Redesigning a minibinder against a bacterial carbonic anhydrase, one mutant at a time

The target here is a bacterial carbonic anhydrase, a member of an enzyme family that interconverts carbon dioxide and bicarbonate. The binder is a 63-residue helical minibinder. Nothing below was measured: the structures are computed models, and each effect was inferred by comparing how favorable the modelled interfaces looked.

Target sequence: MANGQHPFAIILGCSDSRVPPEVVFDQGLGDLFVVRVAGNIAEPATLASIEYAAEHIGVGLVVVLGHSRCGAVDAALKGGDAPGHIAALVTAIAPAVEQTRDQPGDRLDNAVKANAELVAEQLRTSDPLLSHLVQDGKLRIVAARYDLDSGKVDVLPSRSN

Starting binder sequence: NILERLIERMMKFALKSSSDKVIAFMRAIMTALAEEIDDEELKKELKEKIDNIFKEIEKKRKQ

Modelled complex:
């Protein structure tokens, strides 16, 4: 950061190793600020990292990157008591599972997409820092889904306005 | 304009990449960012630049 690098985007991604290492580990000359957590969820530590990059470094883009067959989303779909601190991941993903409960098609993939969209909205409305950056036009937040089989990325619809 | 600068940096990154997955990711993100631009003339210009750069990338990779 102090070396004059200026990432163009913050990636909030899953810890799944099957996501391309160039995206996950920023092998492209420091052009990405990467934050990883199982289920690409918004938790206080990940929020702090994103806020640091957006406010202090001045990065203008966040991508919430979900992926097909996400294990954390699958755990939330299956329900039941999760052991230890895994319960926090399940709790954070539960709204996406509920939102997609009655949607036809692939239940896991529907929840994966909804989770990424909901996390993006959580970031956009996160007071006081991120919400003001978004309102001021200094920060854009998008949700995306990476397909583990095809390698395609789909940008998901914004709920903003 | 911050979105224009972001898109132009992403074009340079995409040109340097040899990964089809990274190229596809960059295309999807640049397209989404261009749609967020309020200035209709700038939006049209950037969408055309995005289309042109990816045609050149595809042309080079078919060799």
């Amino acid at each position: 950061m102090a070396n004059g690098q200026h990432p163009f985007a913050i990636i909030l991604g899953c810890s799944d190793s099957r996501v391309p290492p160039e995206v996950v580990f920023d092998q492209g000359l420091g052009d990405l600020f990467v934050v990883r957590v199982a289920g690409n969820i918004a938790e206080p530590a990940t929020l702090a990292s994103i806020e640091y990059a957006a406010e202090h470094i001045g990065v203008g883009l966040v991508v919430v990157l979900g992926h097909s067959r996400c294990g954390a989303v699958d755990a939330a779909l299956k329900g039941g008591d999760a052991p230890g601190h895994i319960a926090a991941l399940v709790t954070a993903i539960a709204p996406a599972v509920e939102q997609t409960r009655d949607q036809p098609g692939d239940r896991l993939d529907n929840a994966v997409k909804a989770n990424a969209e909901l996390v993006a909205e959580q970031l956009r409305t996160s007071d006081p820092l991120l919400s003001h950056l978004v309102q001021d036009g200094k920060l854009r937040i998008v949700a995306a889904r990476y397909d583990l089989d095809s390698g395609k990325v789909d940008v998901l619809p914004s709920r903003s306005n | 304009n911050i979105l224009e600068r972001l898109i132009e940096r992403m074009m340079k990154f995409a040109l340097k990449s040899s990964s089809d997955k990274v190229i596809a990711f960059m295309r999807a993100i640049m397209t989404a960012l261009a749609e967020e631009i309020d200035d209709e003339e700038l939006k049209k210009e950037l969408k055309e630049k995005i289309d042109n750069i990816f045609k050149e990338i595809e042309k080079k990779r078919k060799q």

In the starting model, two binder helices lay against the target, and all the contacts came from the first 36 residues. Helix 2 supplied most of the greasy surface: F25, A28, I29, A32 and L33 rested on target strand residues I11, L61, V63, L65, V153 and V155. Helix 1 ran alongside, with L6 and M10 on the target's F8 and R9 hydrogen-bonded to the backbone of H6. At one edge, binder E36 formed a salt bridge with target R140, which L3 also touched.

The first mutant combined M10R, F13L and F25Y. In the parent, M10 sat on the target's F8, F13 lay against D31, and F25 was buried among I11, L65 and V153. The mutant is predicted to bind worse, so the parent stayed. Its side chains could not be placed reliably, which leaves no new contacts to read. One plausible factor is the hydroxyl that tyrosine brings to a purely greasy pocket.

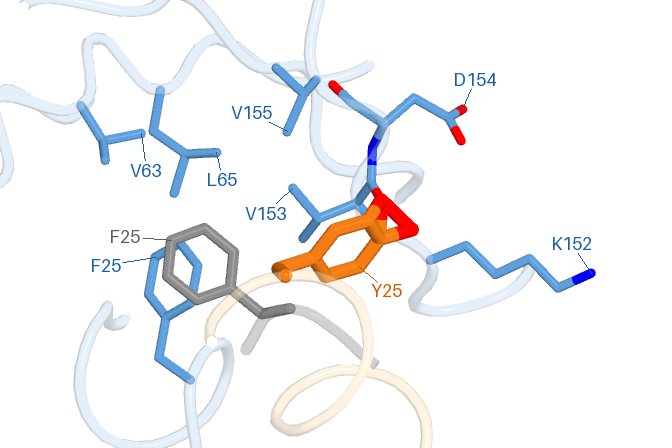
Close-up of F25Y near target residues F25, V63, V153 and V155, with the old side chain in gray, the new one in orange and the target's residues in blue. Dashes in these pictures mark polar contacts in a single prediction; the text follows the consensus of the predictions, so the two can differ.

Next came L6M with A32L. L6 had covered the target's F8, G60 and L61, while A32 sat on V155. The model showed essentially no change, and the parent was kept. M6 now touched G60 and R140, and L32 only grazed V142 and V155. The binder also shifted, costing A28 its contact with V153 and L33 its contact with L61, while S19, V22 and F25 gained contacts on target D26 and F25. Gains and losses may simply have offset each other.

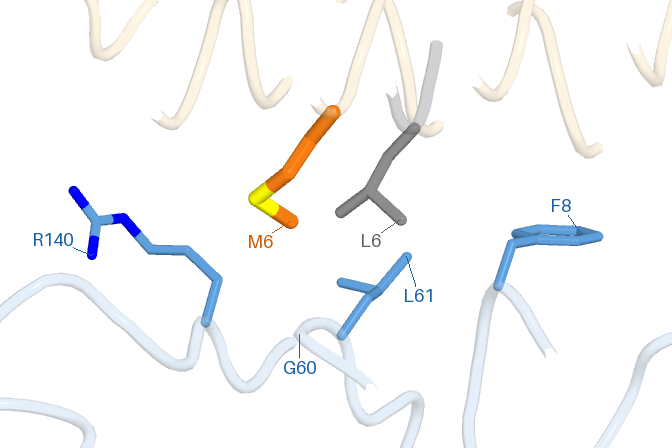
Close-up of L6M with target residues F8, G60, L61 and R140.

L3Q and S19L were then tried together. L3 had packed against target R140 from helix 1, and S19, in the loop between the helices, had only a marginal contact with E22. This pair is expected to be a weaker binder and was dropped. The modelled side chains were too uncertain to interpret, so the contacts do not explain the loss.

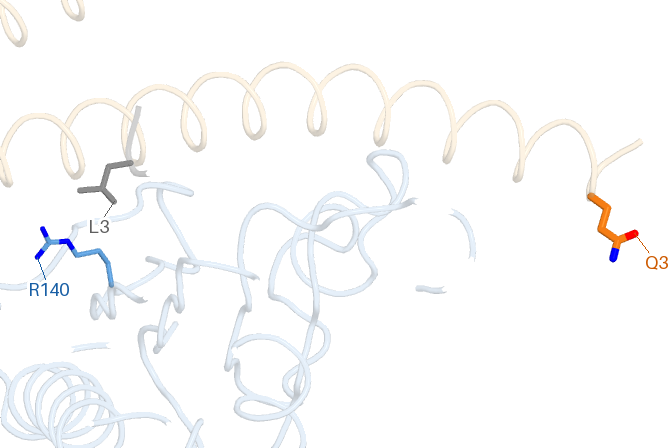
Close-up of L3Q beside target residue R140, with the mutant laid onto the parent's pose.

The following mutant carried L3K and A28V. L3 was again the residue against target R140, and A28 was the small helix 2 residue resting on V153. The pair is computed to be unfavorable, and the parent remained in place. No dependable new contacts emerged, but a lysine beside R140 would put two positive charges close together, which may have contributed.

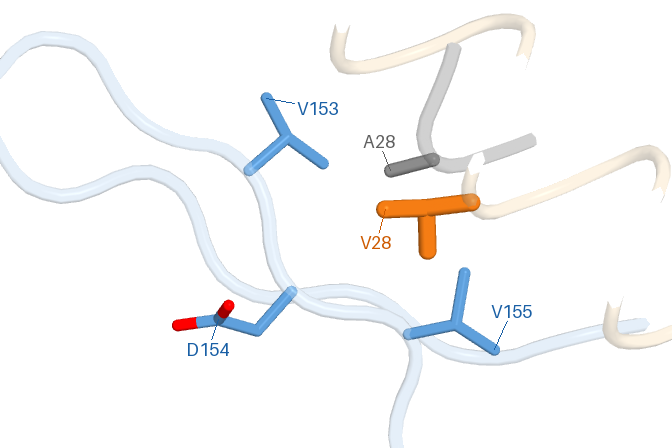
Close-up of A28V with target residues V153, D154 and V155.

M10F and F13S returned to helix 1, where M10 touched the target's F8 and F13 touched D31. The predicted effect was negligible, so neither mutation was carried forward. F10 reached both F8 and L61, while S13 came only marginally near F8 and Q27. The pose moved as well: S17 gained a hydrogen bond to D26 and K21 gained one to the backbone of S150, but M26, A28 and A32 lost their contacts with F8, V153 and V155. Again, new contacts were probably paid for with old ones.

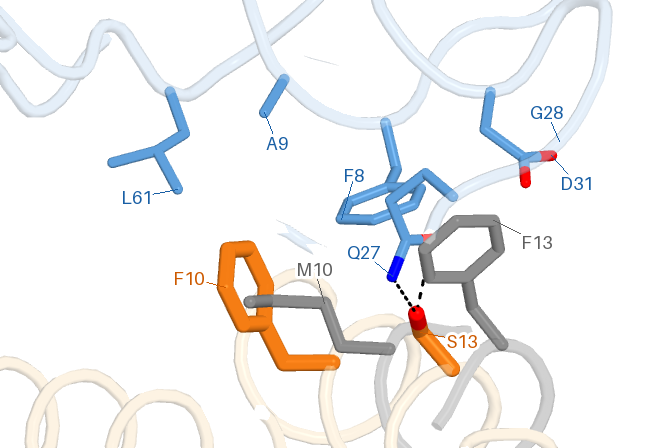
Close-up of M10F and F13S with target residues F8, Q27, D31 and L61.

The next mutant joined L6I, F13S and V22L. L6 covered F8, G60 and L61, F13 lay on D31, and V22, near the start of helix 2, touched the target's V23. Here the model gave a large predicted gain, and all three mutations entered the parent. I6 kept only L61, S13 settled against F8, and L22 reached F8 and L32. Elsewhere, I2 picked up L139 and F25 added F8. The larger leucine at position 22 may help by covering more greasy surface, though the three mutations were never separated.

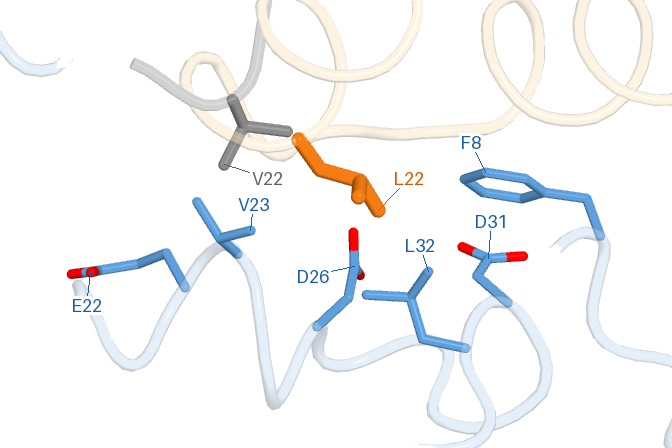
Close-up of V22L with target residues F8, V23, D26, D31 and L32.

From this parent, I6R, K21V and E36Q were combined. I6 packed on target L61, K21 lay along V23, and E36 held its salt bridge with R140. The result was a large predicted loss, and the parent was unchanged. The new side chains had no trustworthy positions. Still, arginine puts a charge where a greasy residue had met L61, and that is a likely problem.

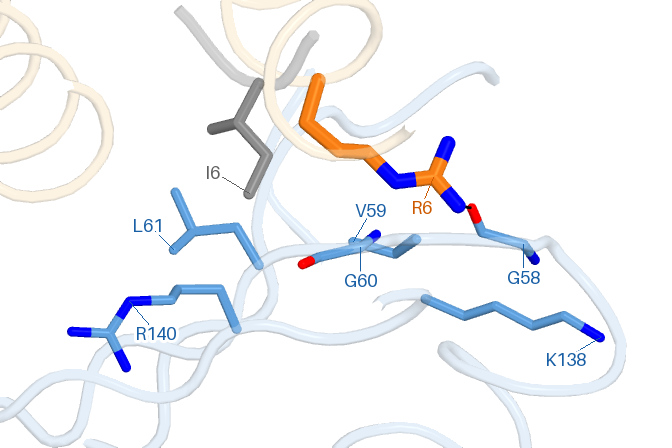
Close-up of I6R with target residues G60, L61, K138 and R140.

R5A and F25Y came next. R5 had only faint contact with target G137 and K138, whereas F25 now touched F8, I11, V23, V63 and V153. This mutant is predicted to bind much worse and was set aside. A5 made no lasting contact, and Y25 held on to just I11 and V153. The shrunken greasy contact at position 25 is a reasonable suspect.

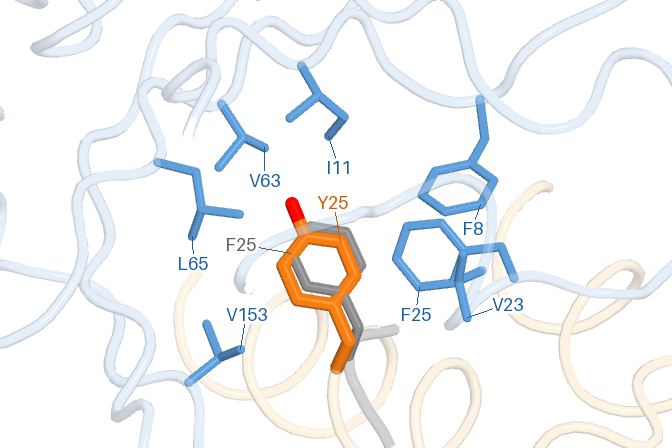
Close-up of F25Y with target residues F8, I11, V23, V63 and V153.

R9M was paired with F25V. R9 packed on H6 and F8 and hydrogen-bonded to H6, including its backbone; F25 filled the same five-residue pocket as before. The pair is computed to be strongly unfavorable, and the parent survived. M9 touched only F8, V25 touched only V153, and I29 lost V63. Both replacements gave up contacts: methionine cannot replace arginine's hydrogen bonds, and valine is much smaller than phenylalanine.

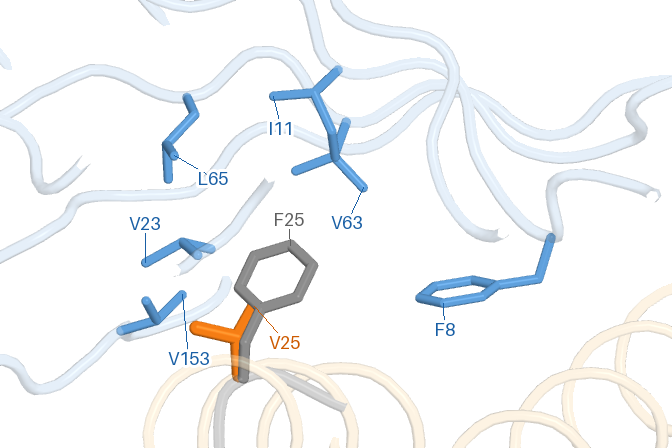
Close-up of F25V with target residues F8, I11, V23, V63 and V153.

Another mutant held S19A, K21D and F25I. S19 had marginal contact with target E22, K21 packed on V23, and F25 occupied its usual pocket. It is expected to be a far weaker binder, so nothing was kept. The model offered no reliable placement for the new residues, but isoleucine lacks the reach and the aromatic ring of phenylalanine, which fits the loss.

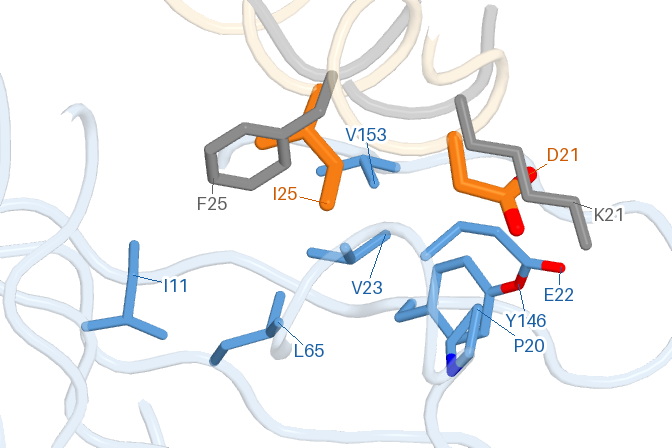
Close-up of F25I and K21D with target residues I11, V23, Y146 and V153.

L3N, K21P and E36Q were tested together. L3 packed on target R140, E36 bridged to the same arginine, and K21 sat on V23. The prediction barely moved, and the parent was retained. N3 formed a hydrogen bond to R140, I2 also came to rest on it, P21 packed on V24, and Q36 was left with slight contact to R140 and V142. The new polar contact from N3 may have made up for the lost salt bridge.

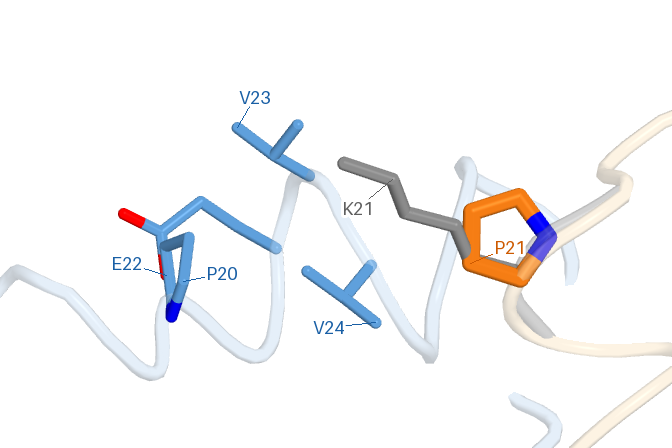
Close-up of K21P with target residues P20, E22, V23 and V24.

The next pair was I2L and K21R. I2 packed on target G137, K138 and L139, and K21 on V23. This mutant is predicted to bind better, and it became the parent. L2 kept K138 and L139, while R21 packed on P20 and hydrogen-bonded to Y146. S13 also gained a hydrogen bond to D31, and S19 a contact with E22. Arginine can form more hydrogen bonds than lysine, which may explain part of the gain.

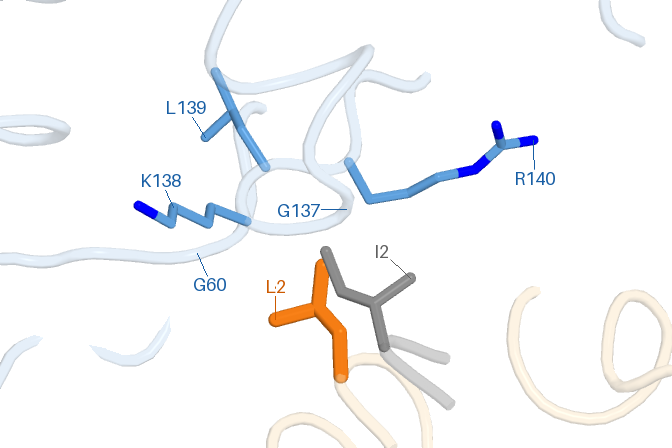
Close-up of I2L with target residues G137, K138, L139 and R140.

S13E, F25Y and A28L were then combined. S13 touched the target's F8 and hydrogen-bonded to D31, F25 filled its greasy pocket, and A28 rested on V153. The mutant came out with a heavy predicted loss and was discarded. Its new contacts could not be resolved, though glutamate near D31 would bring two negative charges together.

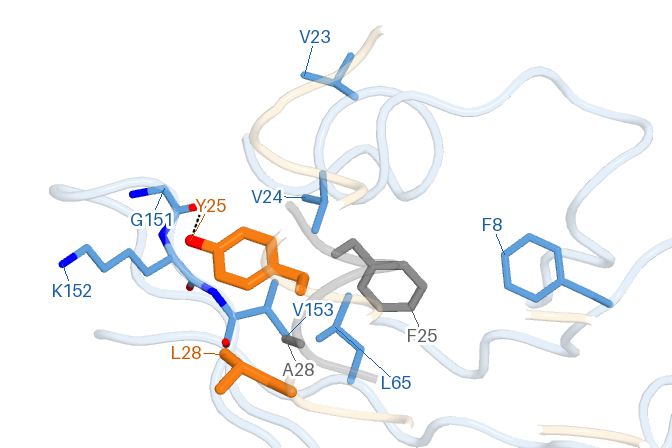
Close-up of F25Y and A28L with target residues F8, V23, V24 and V153.

L3Y was joined by I29W. L3 packed on target R140, and I29 sat on V63 in the middle of helix 2. The pair is computed to be very unfavorable, and the parent stood. There was no reliable pose to examine; tryptophan's bulk in a spot occupied by isoleucine is one likely cause.

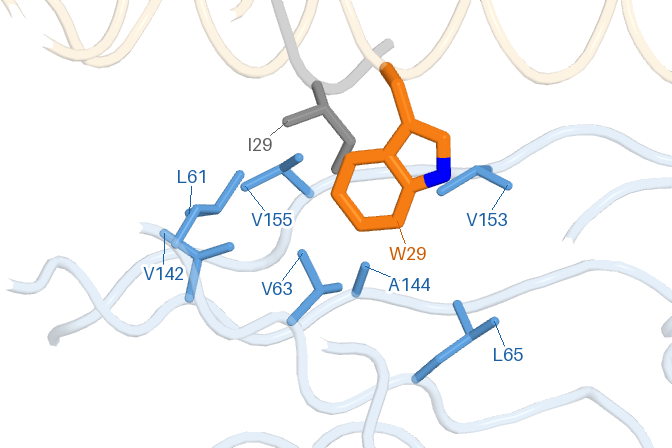
Close-up of I29W with target residues L61, V63, V142 and V153.

L3N reappeared, this time with K16R and S17Y. L3 packed on target R140, K16 was only marginally near Q5, and S17, in the loop, had no stable contact. The trio is expected to be a stronger binder, and it replaced the parent. N3 kept only a trace of contact with R140, but R16 formed a salt bridge with D31, and Y17 packed on Q27 and hydrogen-bonded to D31. S18 gained hydrogen bonds to Q27, and S19 one to the backbone of V24, while S13 lost its bond to D31. The added partners for the negatively charged D31 probably matter most.

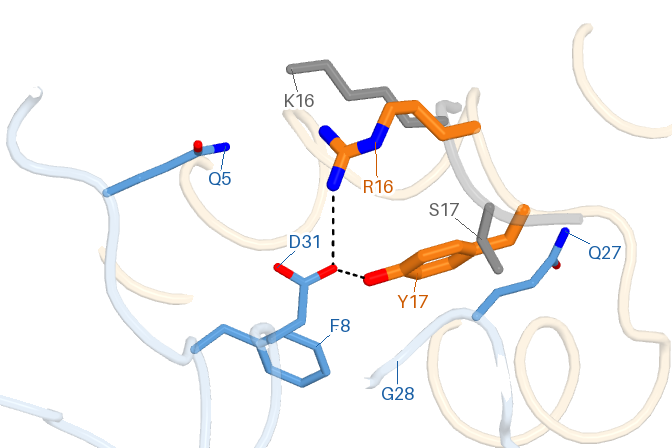
Close-up of S17Y and K16R with target residues Q5, F8, Q27 and D31.

L2R, R16E and F25Y followed. L2 packed on target K138, L139 and R140, R16 bridged to D31, and F25 touched F8, I11, F25, V63 and V153. The model returned a large predicted loss, leaving the parent as it was. No pose was dependable, but two of the mutations set like charges near each other: R2 by K138 and R140, and E16 by D31.

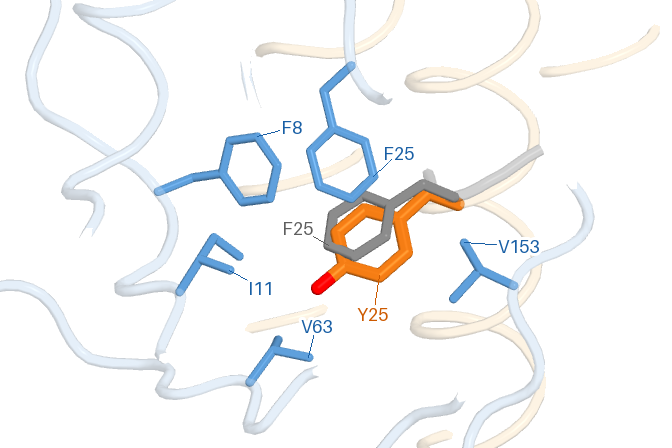
Close-up of F25Y with target residues F8, I11, F25, V63 and V153.

M10L was paired with R21T. M10 packed on the target's F8. R21 had become a hub, packing on V24, F25, Y146 and G151 and hydrogen-bonding to Y146 and the backbones of L148 and D149. The mutant is predicted to bind far worse, and the parent was kept. L10 hardly met F8 and L61, T21 retained only a trace of G151, and the shifted pose broke R9's salt bridge with D31. Threonine is too short to replace arginine's many contacts.

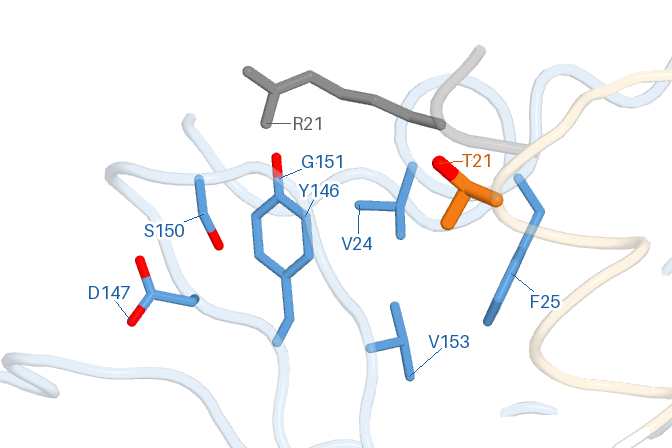
Close-up of R21T with target residues V24, F25, Y146 and G151.

The overall best is therefore the mutant that brought in L3N, K16R and S17Y on top of the earlier gains. It is predicted to bind much better than the starting design, with a confidently modelled interface.

Final binder sequence: NLNERIIERMMKSALRYSSDRLIAFMRAIMTALAEEIDDEELKKELKEKIDNIFKEIEKKRKQ

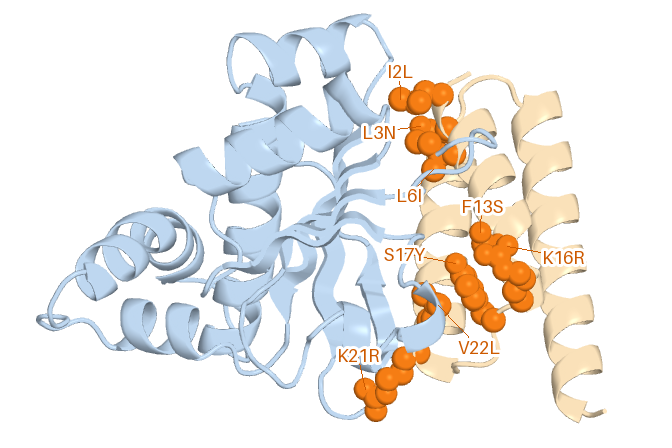
The whole final complex, with the target in pale blue, the binder in pale orange, and the side chains that differ from the start as orange spheres.

What does this target want from a binder? The predictions favor a greasy core on helix 2. Phenylalanine at position 25 is the steadiest preference: tyrosine, valine and isoleucine appeared only in mutants predicted to be worse, though always with other mutations. Alanine at 28 and isoleucine at 29 also look best left alone, since larger residues there came only with losses. Leucine at 22 arrived with the largest gain, but its own share is unknown.

Around that core, the predictions favor positive charge facing target D31, from arginines at 9 and 16, with tyrosine at 17 adding to the contact. Arginine at 21 suits the surface around Y146; valine, aspartate and threonine there accompanied losses, while proline appeared in a neutral combination. Near K138, L139 and R140, a greasy residue at position 2 and glutamate at 36 fit well, although glutamine at 36 was tolerated in one combination. Position 3 seems more forgiving, with asparagine acceptable.

The things to avoid are charges at greasy positions such as 6 and 10, negative charges close to D31, and positive ones beside K138 and R140. Most of these warnings come from combined mutations, so they are best treated as leads to test one at a time.